Engineer: The target is a YhcG N-terminal domain-containing protein from Bacillota, possibly just one domain of it, and the binder is an 84-residue minibinder.

Target sequence: MVITYWNVGRRIVEQEQNGNQRAEYGAAMMDALAAELTKEYGKSYSKRNLQYFRKFYQCFPDIEIVNSCVHNLTWTHFRSLLRVPDEDARVWYMNEAAHENWNVRMLDRNIPT

Starting binder: DINSEDDKKLYKKFLKEGRKMQNKRKDKLGDNEKLLEKIVKKIFKAVKKLGPDDDEGKLKKRMIFFLFFMEIKLAIAADGLANQ

Predicted complex (target, then binder):
């Protein structure tokens, strides 16, 4: 599940970087993607969640870093980590949550606002 | 639905490209032509809603969207099988 969301985010970012020739194509692609995926798979693939998946790949571009923690962390953990702007701090909080078995509530409390 | 000769030509092109993409994931998805046709048909309907192509001499926007949607749907299908 988490790795699937990462791969979806990767494809979104790669499509944007591969010279989406007009902003209207990018917006239309996201709308069409969200509509189709929500219809088939439900709200997990809503437009809002696709934007989270896009940011997930941007914040964690190395799949091996994500793979190191997917057995201990849920998607909701990774979603909370997306609000940490500093890359080194973000990985530090991910590793602490995984090592210390923080639930999402504990992770959210420990991340600075 | 596939209603015109132009639609039939585009749909066949999508099947051809979709099969290539599925074969790259054959170790996870196998050789499942029924799954391929199901996915391609659904994406074809979604891609038609984007409207006709309007750029000359460039890769068509409908093919761009198809390749994008197809890759994402294949990734989701592969994860669904891995989680079984």
């Amino acid at each position: 599940m988490v790795i699937t969301y990462w791969n979806v985010g990767r494809r979104i970012v790669e499509q944007e970087q591969n010279g989406n020739q007009r902003a209207e194509y990018g917006a239309a692609m996201m709308d069409a993607l969200a509509a189709e995926l929500t219809k088939e798979y439900g709200k997990s693939y809503s437009k809002r969640n696709l934007q989270y998946f896009r940011k997930f790949y941007q914040c964690f571009p190395d799949i091996e870093i994500v793979n190191s923690c997917v057995h201990n962390l849920t998607w909701t953990h990774f979603r909370s980590l997306l609000r940490v702007p500093d890359e080194d701090a973000r990985v530090w909080y991910m590793n602490e949550a995984a090592h210390e078995n923080w639930n999402v509530r504990m992770l959210d409390r420990n991340i600075p606002t | 639905d596939i209603n015109s000769e132009d639609d039939k030509k585009l749909y066949k092109k999508f099947l051809k490209e979709g099969r290539k993409m599925q074969n790259k994931r054959k170790d996870k998805l196998g050789d499942n032509e029924k799954l391929l046709e199901k996915i391609v048909k659904k994406i074809f309907k979604a891609v038609k809603k984007l409207g006709p192509d309007d750029d000359e001499g460039k890769l068509k926007k409908r093919m761009i969207f198809f390749l994008f949607f197809m890759e994402i749907k294949l990734a989701i299908a592969a994860d669904g099988l891995a989680n079984q």

Where do they meet?

Analyst: The target site is mostly helical, with nonpolar residues such as V8, M29, L33 and L37 alongside charged R11, E36 and E40. The binder meets it with helices 2 and 3 and the loop between them. All structures and outcomes here are computed predictions, with no measured affinities behind them.

Engineer: What does F65S/F69I do in binder helix 3?

Analyst: Predicted binding is reduced relative to the start. F65 originally rests on target M29, and F69 on target A32 and L33. The variant has no reliable placement, but removing both rings probably leaves this nonpolar patch poorly covered.

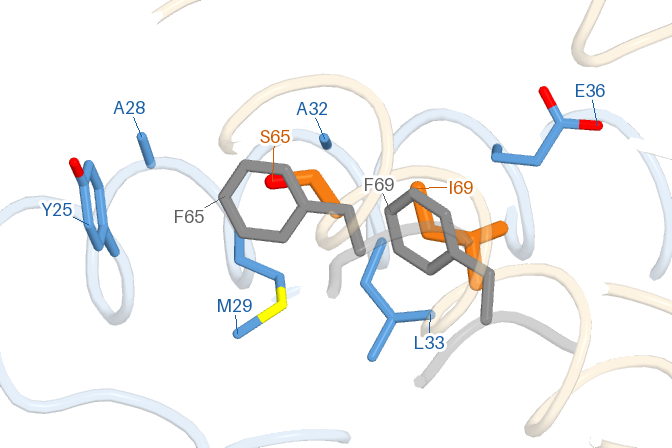
F65S/F69I near target M29, A32 and L33, with old side chains gray, new ones orange and target residues blue. Dashes in these pictures mark polar contacts in a single prediction; some don't hold up in repeat predictions, and the text doesn't count them.

Engineer: And D54R/E71K, in the loop and helix 3?

Analyst: This is predicted to weaken binding. D54 forms a salt bridge with target R22 and a hydrogen bond to target Y25, while E71 lies against target R11. The new contacts are uncertain, though positive charges facing those arginines plausibly repel them.

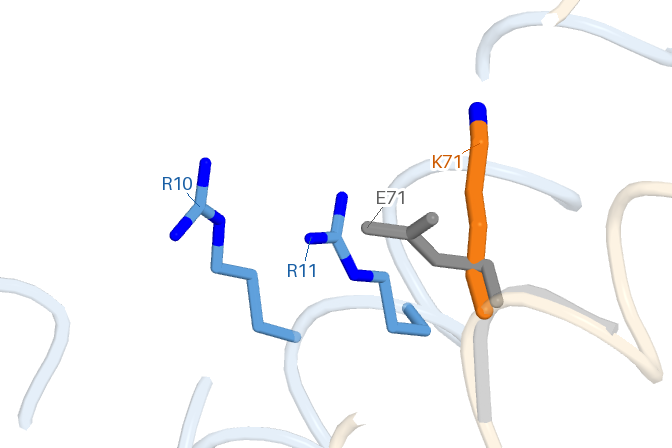
E71K beside target R10 and R11.

Engineer: How about K42Y/F68Y, in helices 2 and 3?

Analyst: It is predicted to bind far worse. In the start, K42 pairs with target E40, and F68 nestles among target R11, I12, Q15, M29 and L33. A hydroxyl may suit that largely nonpolar pocket badly, but the variant's position is unresolved and either edit could be responsible.

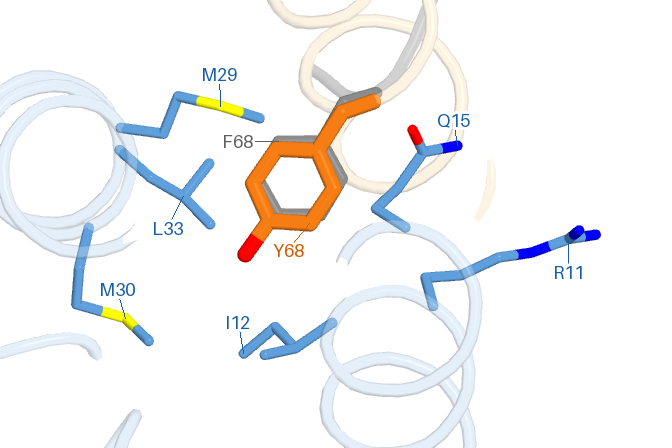
F68Y among target R11, I12, Q15, M29, M30 and L33.

Engineer: What about D55N/I72F?

Analyst: Predicted binding is greatly reduced. Loop residue D55 normally hydrogen-bonds to target Y25, and I72 in helix 3 fits between target V8, R11 and L33. A rigid ring may be too bulky there, although no dependable structure shows this and the loop also loses a charge.

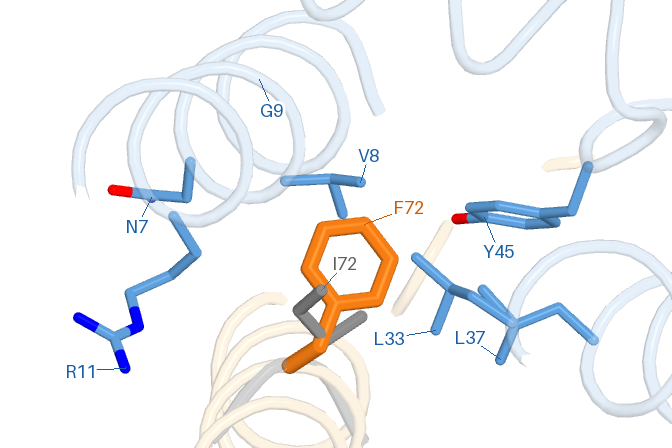
I72F, with the variant laid onto the earlier design's pose, near target V8, R11, L33 and L37.

Engineer: What happens with L50K/F68Y?

Analyst: It is predicted to be severely damaging. L50 in helix 2 covers target A28 and A32, which offer lysine no charge partner. The new arrangement is unclear. Both variants containing F68Y fare badly, casting suspicion on the hydroxyl without isolating it.

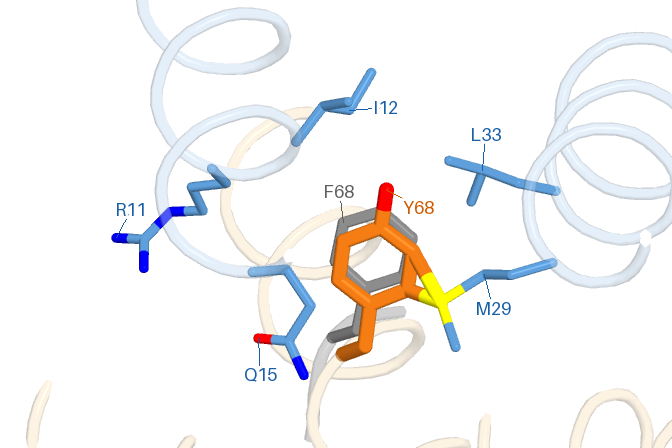
F68Y with target R11, I12, Q15, M29 and L33.

Engineer: And F65I/D79H, both in helix 3?

Analyst: Predicted binding is essentially unchanged. I65 keeps the contact with target M29 and adds target Y25. H79 preserves aspartate's hydrogen bond to target T4 and reaches target M1, while E71 gains a salt bridge to target R11. The replacements seem to do equivalent jobs, and neither is kept.

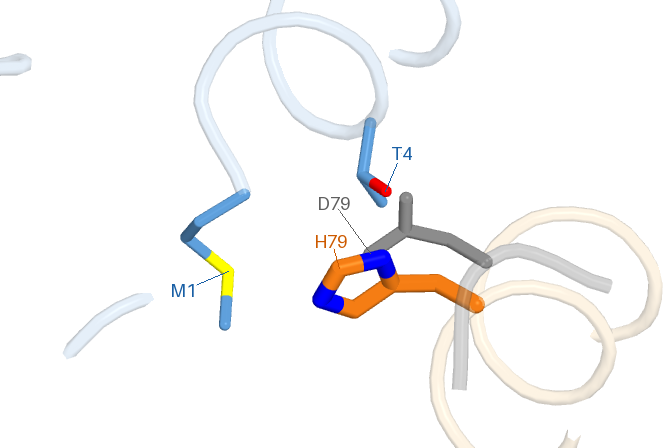
D79H beside target M1 and T4.

Engineer: What does K58L/F69P do in that helix?

Analyst: It is predicted to weaken binding sharply. K58 has no lasting target contact, whereas F69 covers target A32 and L33. Proline removes the aromatic ring and a backbone hydrogen-bond donor, so it may distort the helix, though the complex cannot be modelled with confidence.

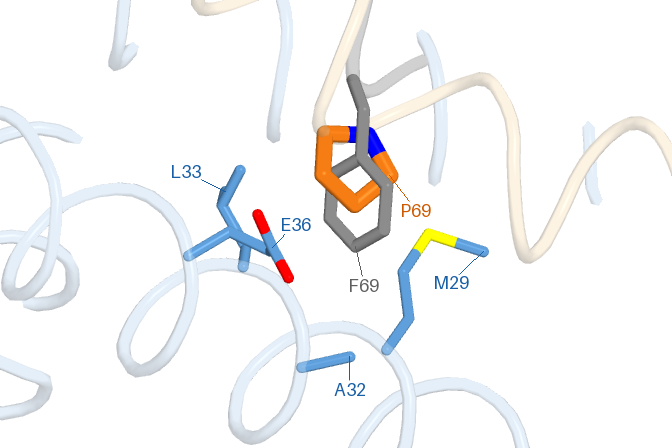
F69P near target M29, A32, L33 and E36.

Engineer: How does K42I/A75I fare?

Analyst: Predicted binding is greatly improved, making this the best design so far. In helix 3, A75 only grazes target T4, whereas I75 packs against target N7. I42 gives up the salt bridge to target E40 and merely brushes that area. Elsewhere, E71 pairs with target R11, and K73 hydrogen-bonds to target Y41. Filling space at 75 is a plausible cause, but both edits arrive together and both carry forward.

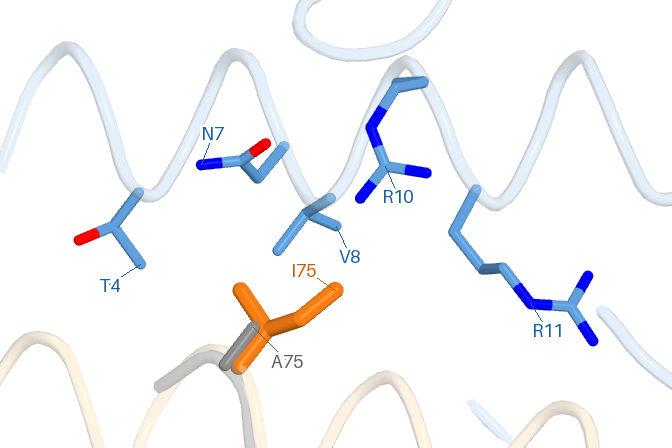
A75I near target T4, N7, V8 and R11.

Engineer: On that design, what about D54L/K73R?

Analyst: It is predicted to bind much worse. L54 loses the loop's salt bridge to target R22. In helix 3, R73 retains lysine's pairing with target E40 and adds target E36, but loses the hydrogen bond to target Y41. Nearby packing also shifts. The added salt bridge apparently cannot offset the losses.

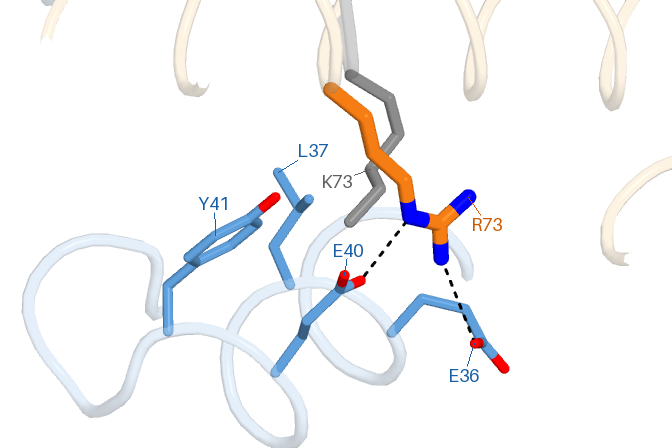
K73R beside target E36, L37, E40 and Y41.

Engineer: And F65A/K73F?

Analyst: This pair is predicted to be advantageous and is kept. A65 surrenders most of the ring's contact with target M29 and A32. F73 trades lysine's polar bonds for packing against target E36, L37 and Y41, while binder K38 takes up a salt bridge with target E40. The aromatic contact at 73 may outweigh whatever is lost at 65.

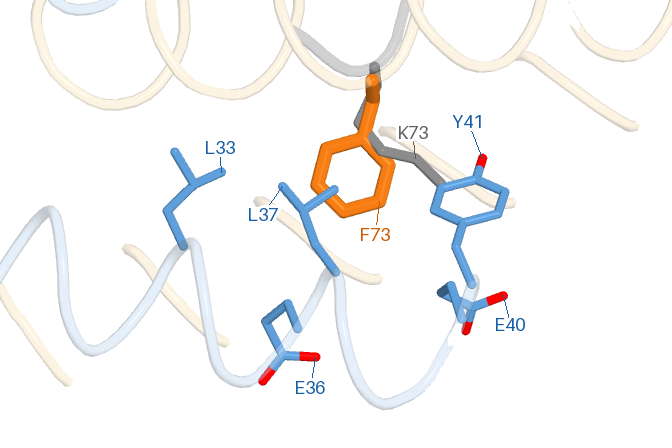
K73F among target L33, E36, L37, E40 and Y41.

Engineer: What comes of L50V/L67F?

Analyst: Predicted binding is about unchanged, so the best design so far stands. Valine touches target Y25, A28 and M29 just as leucine does. Position 67 in helix 3 only skims target R11 with either side chain, which probably leaves the ring little to contribute.

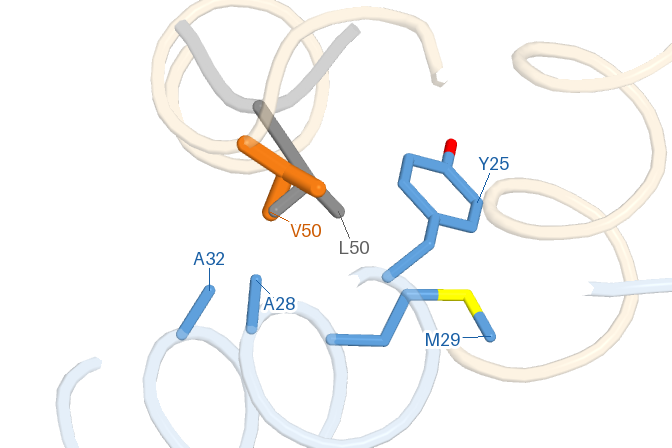
L50V near target Y25, A28, M29 and A32.

Engineer: How about F69T/E71D?

Analyst: It is predicted to weaken binding. F69 spans target M29, A32 and L33, but threonine reaches only L33. E71 pairs with target R10 and R11, while the shorter aspartate keeps only R11. Lost nonpolar coverage may matter, as may the lost charge pair.

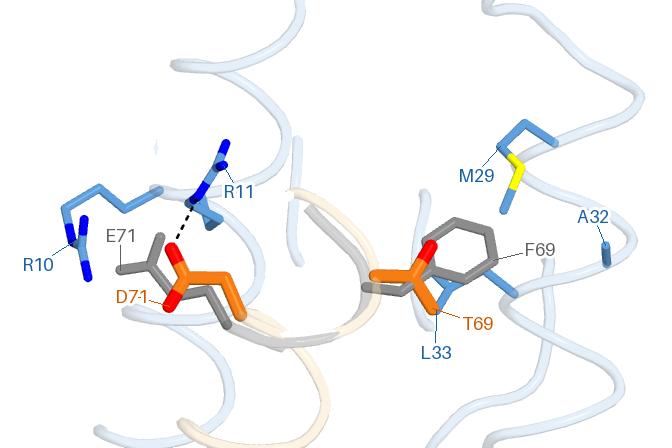
F69T/E71D with target R10, R11, M29, A32 and L33.

Engineer: And A65M/L67W?

Analyst: These edits are predicted to be tolerated, with no gain, and are not kept. M65 settles against target M29, which alanine hardly reaches, but W67 makes no more than leucine's glancing contact with target R11. Extra bulk at these positions seems to offer little.

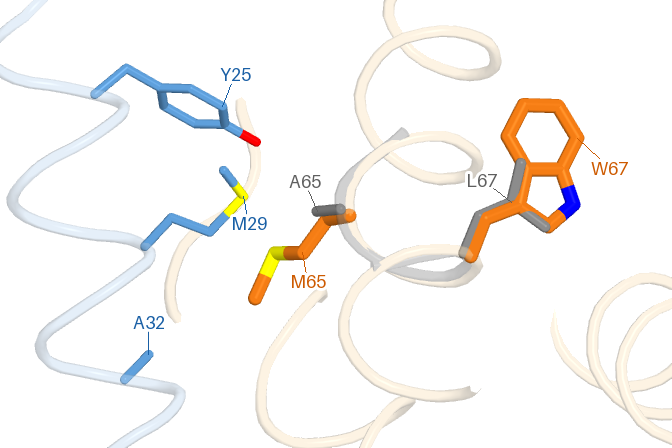
A65M/L67W with target Y25, M29 and A32.

Engineer: What does L50F/K61L do?

Analyst: It leaves predicted binding much the same. F50 keeps target M29 but exchanges target Y25 and A28 for A32. In helix 3, K61 only brushes target Q21 and Y25, whereas L61 lies against target Y25 and M29. This looks like a redistribution of nonpolar contact, and it is not carried forward.

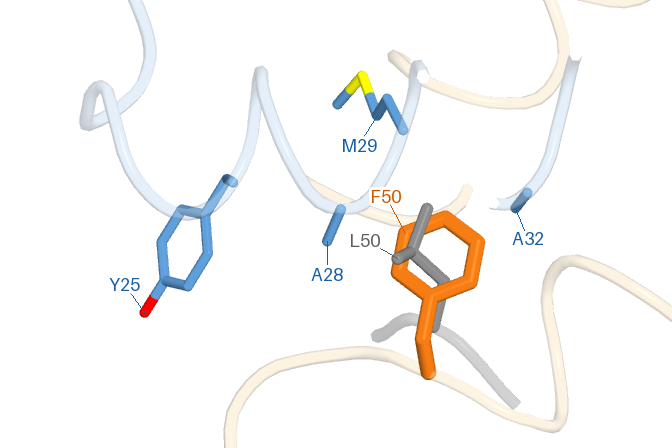
L50F near target Y25, A28, M29 and A32.

Engineer: What about F68N/E71D?

Analyst: The variant is predicted to bind far worse. N68 contacts target Q15 and M29, with a backbone hydrogen bond to Q15, but loses the ring's packing against target R11, I12, M30 and L33. D71 again loses target R10. Since the milder F69T/E71D shares that edit, emptying the pocket around 68 is the likelier main cause.

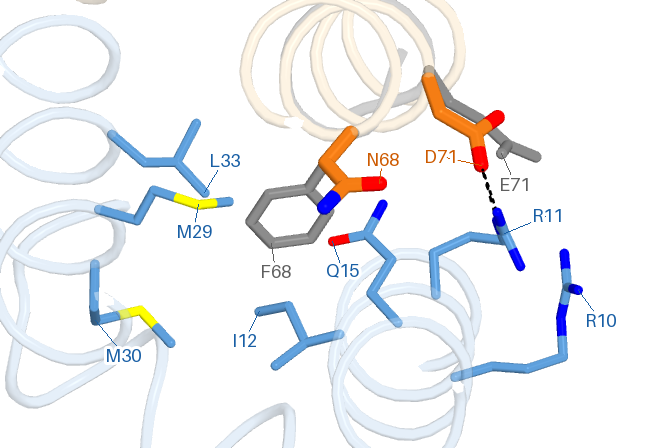
F68N/E71D among target R10, R11, I12, Q15, M29, M30 and L33.

Engineer: How does G51V/G80K fare?

Analyst: It is predicted to strengthen binding and becomes the best design so far. In the loop, V51 packs against target Y25, which glycine scarcely reaches. In helix 3, K80 lies against target Y41, where glycine has no stable contact. Both probably help cover tyrosine rings, though their shares cannot be separated.

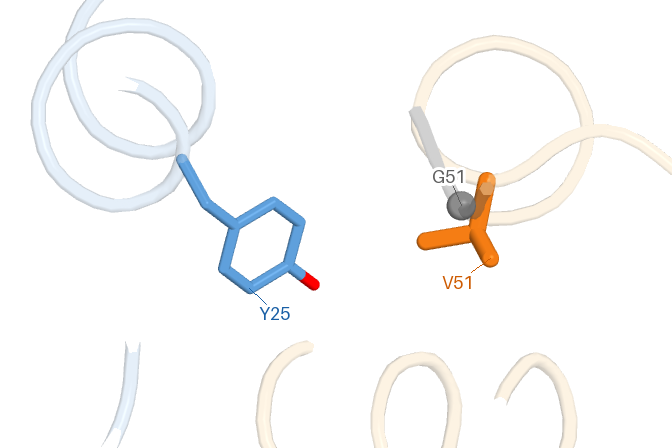
G51V beside target Y25.

Engineer: And K38H/D79E?

Analyst: Predicted binding is effectively unchanged, and neither edit stays. In helix 2, H38 replaces the salt bridge to target E40 with a hydrogen bond and packing. E79 still touches target T4 but loses the hydrogen bonds to it and to the backbone of target M1. These particular polar bonds appear dispensable.

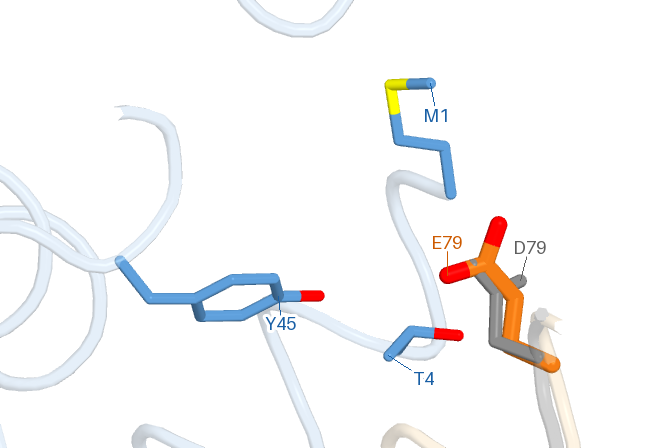
D79E near target M1, T4 and Y45.

Engineer: What happens with E71D/F73Y?

Analyst: It is predicted to be tolerated, without improvement. Here E71 pairs only with target R11, and aspartate preserves that. Y73 keeps the ring against target L37 and Y41, though it loses target E36. This suggests that the earlier losses involving E71D owe more to F69T and F68N, although the surrounding design differs.

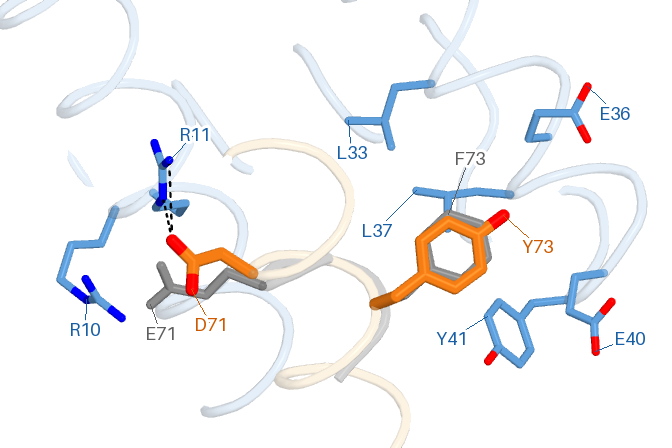
E71D/F73Y with target R10, R11, E36, L37 and Y41.

Engineer: Which design is best overall?

Analyst: The one carrying K42I/G51V/F65A/K73F/A75I/G80K. It is predicted to bind far better than the start, with a confidently modelled interface.

Final binder: DINSEDDKKLYKKFLKEGRKMQNKRKDKLGDNEKLLEKIVKIIFKAVKKLVPDDDEGKLKKRMIAFLFFMEIFLIIAADKLANQ

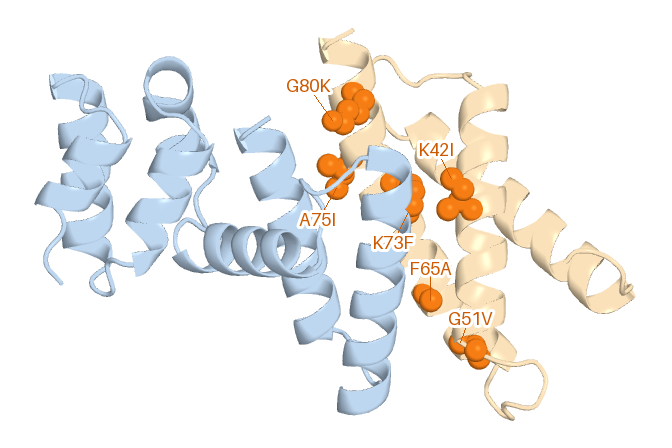
The whole final complex, with the target pale blue, the binder pale orange and side chains that differ from the start as orange spheres.

Engineer: What does this target want from a binder?

Analyst: The predictions favor a nonpolar face on helix 3: F68 between target I12, M29 and L33, F69 over target A32 and L33, and I72 against target V8 and L37. I76 extends that face, though no variant tests it. They also favor an aromatic ring at 73 beside target L37 and Y41, and isoleucine at 75 against target N7. At the edges, I42 meets target E36 and E40, V51 meets target Y25, and K80 meets target Y41. Every gain comes from paired edits, so individual credit is inferred.

Acidic residues are favored at binder positions 54 and 71, near the target's arginines. Position 50 accepts several nonpolar side chains, and 38, 61, 65, 67 and 79 allow some variety. The predictions argue against polar replacements at 68, smaller residues or proline at 69, a bulky ring at 72, and positive charges at 50, 54 or 71.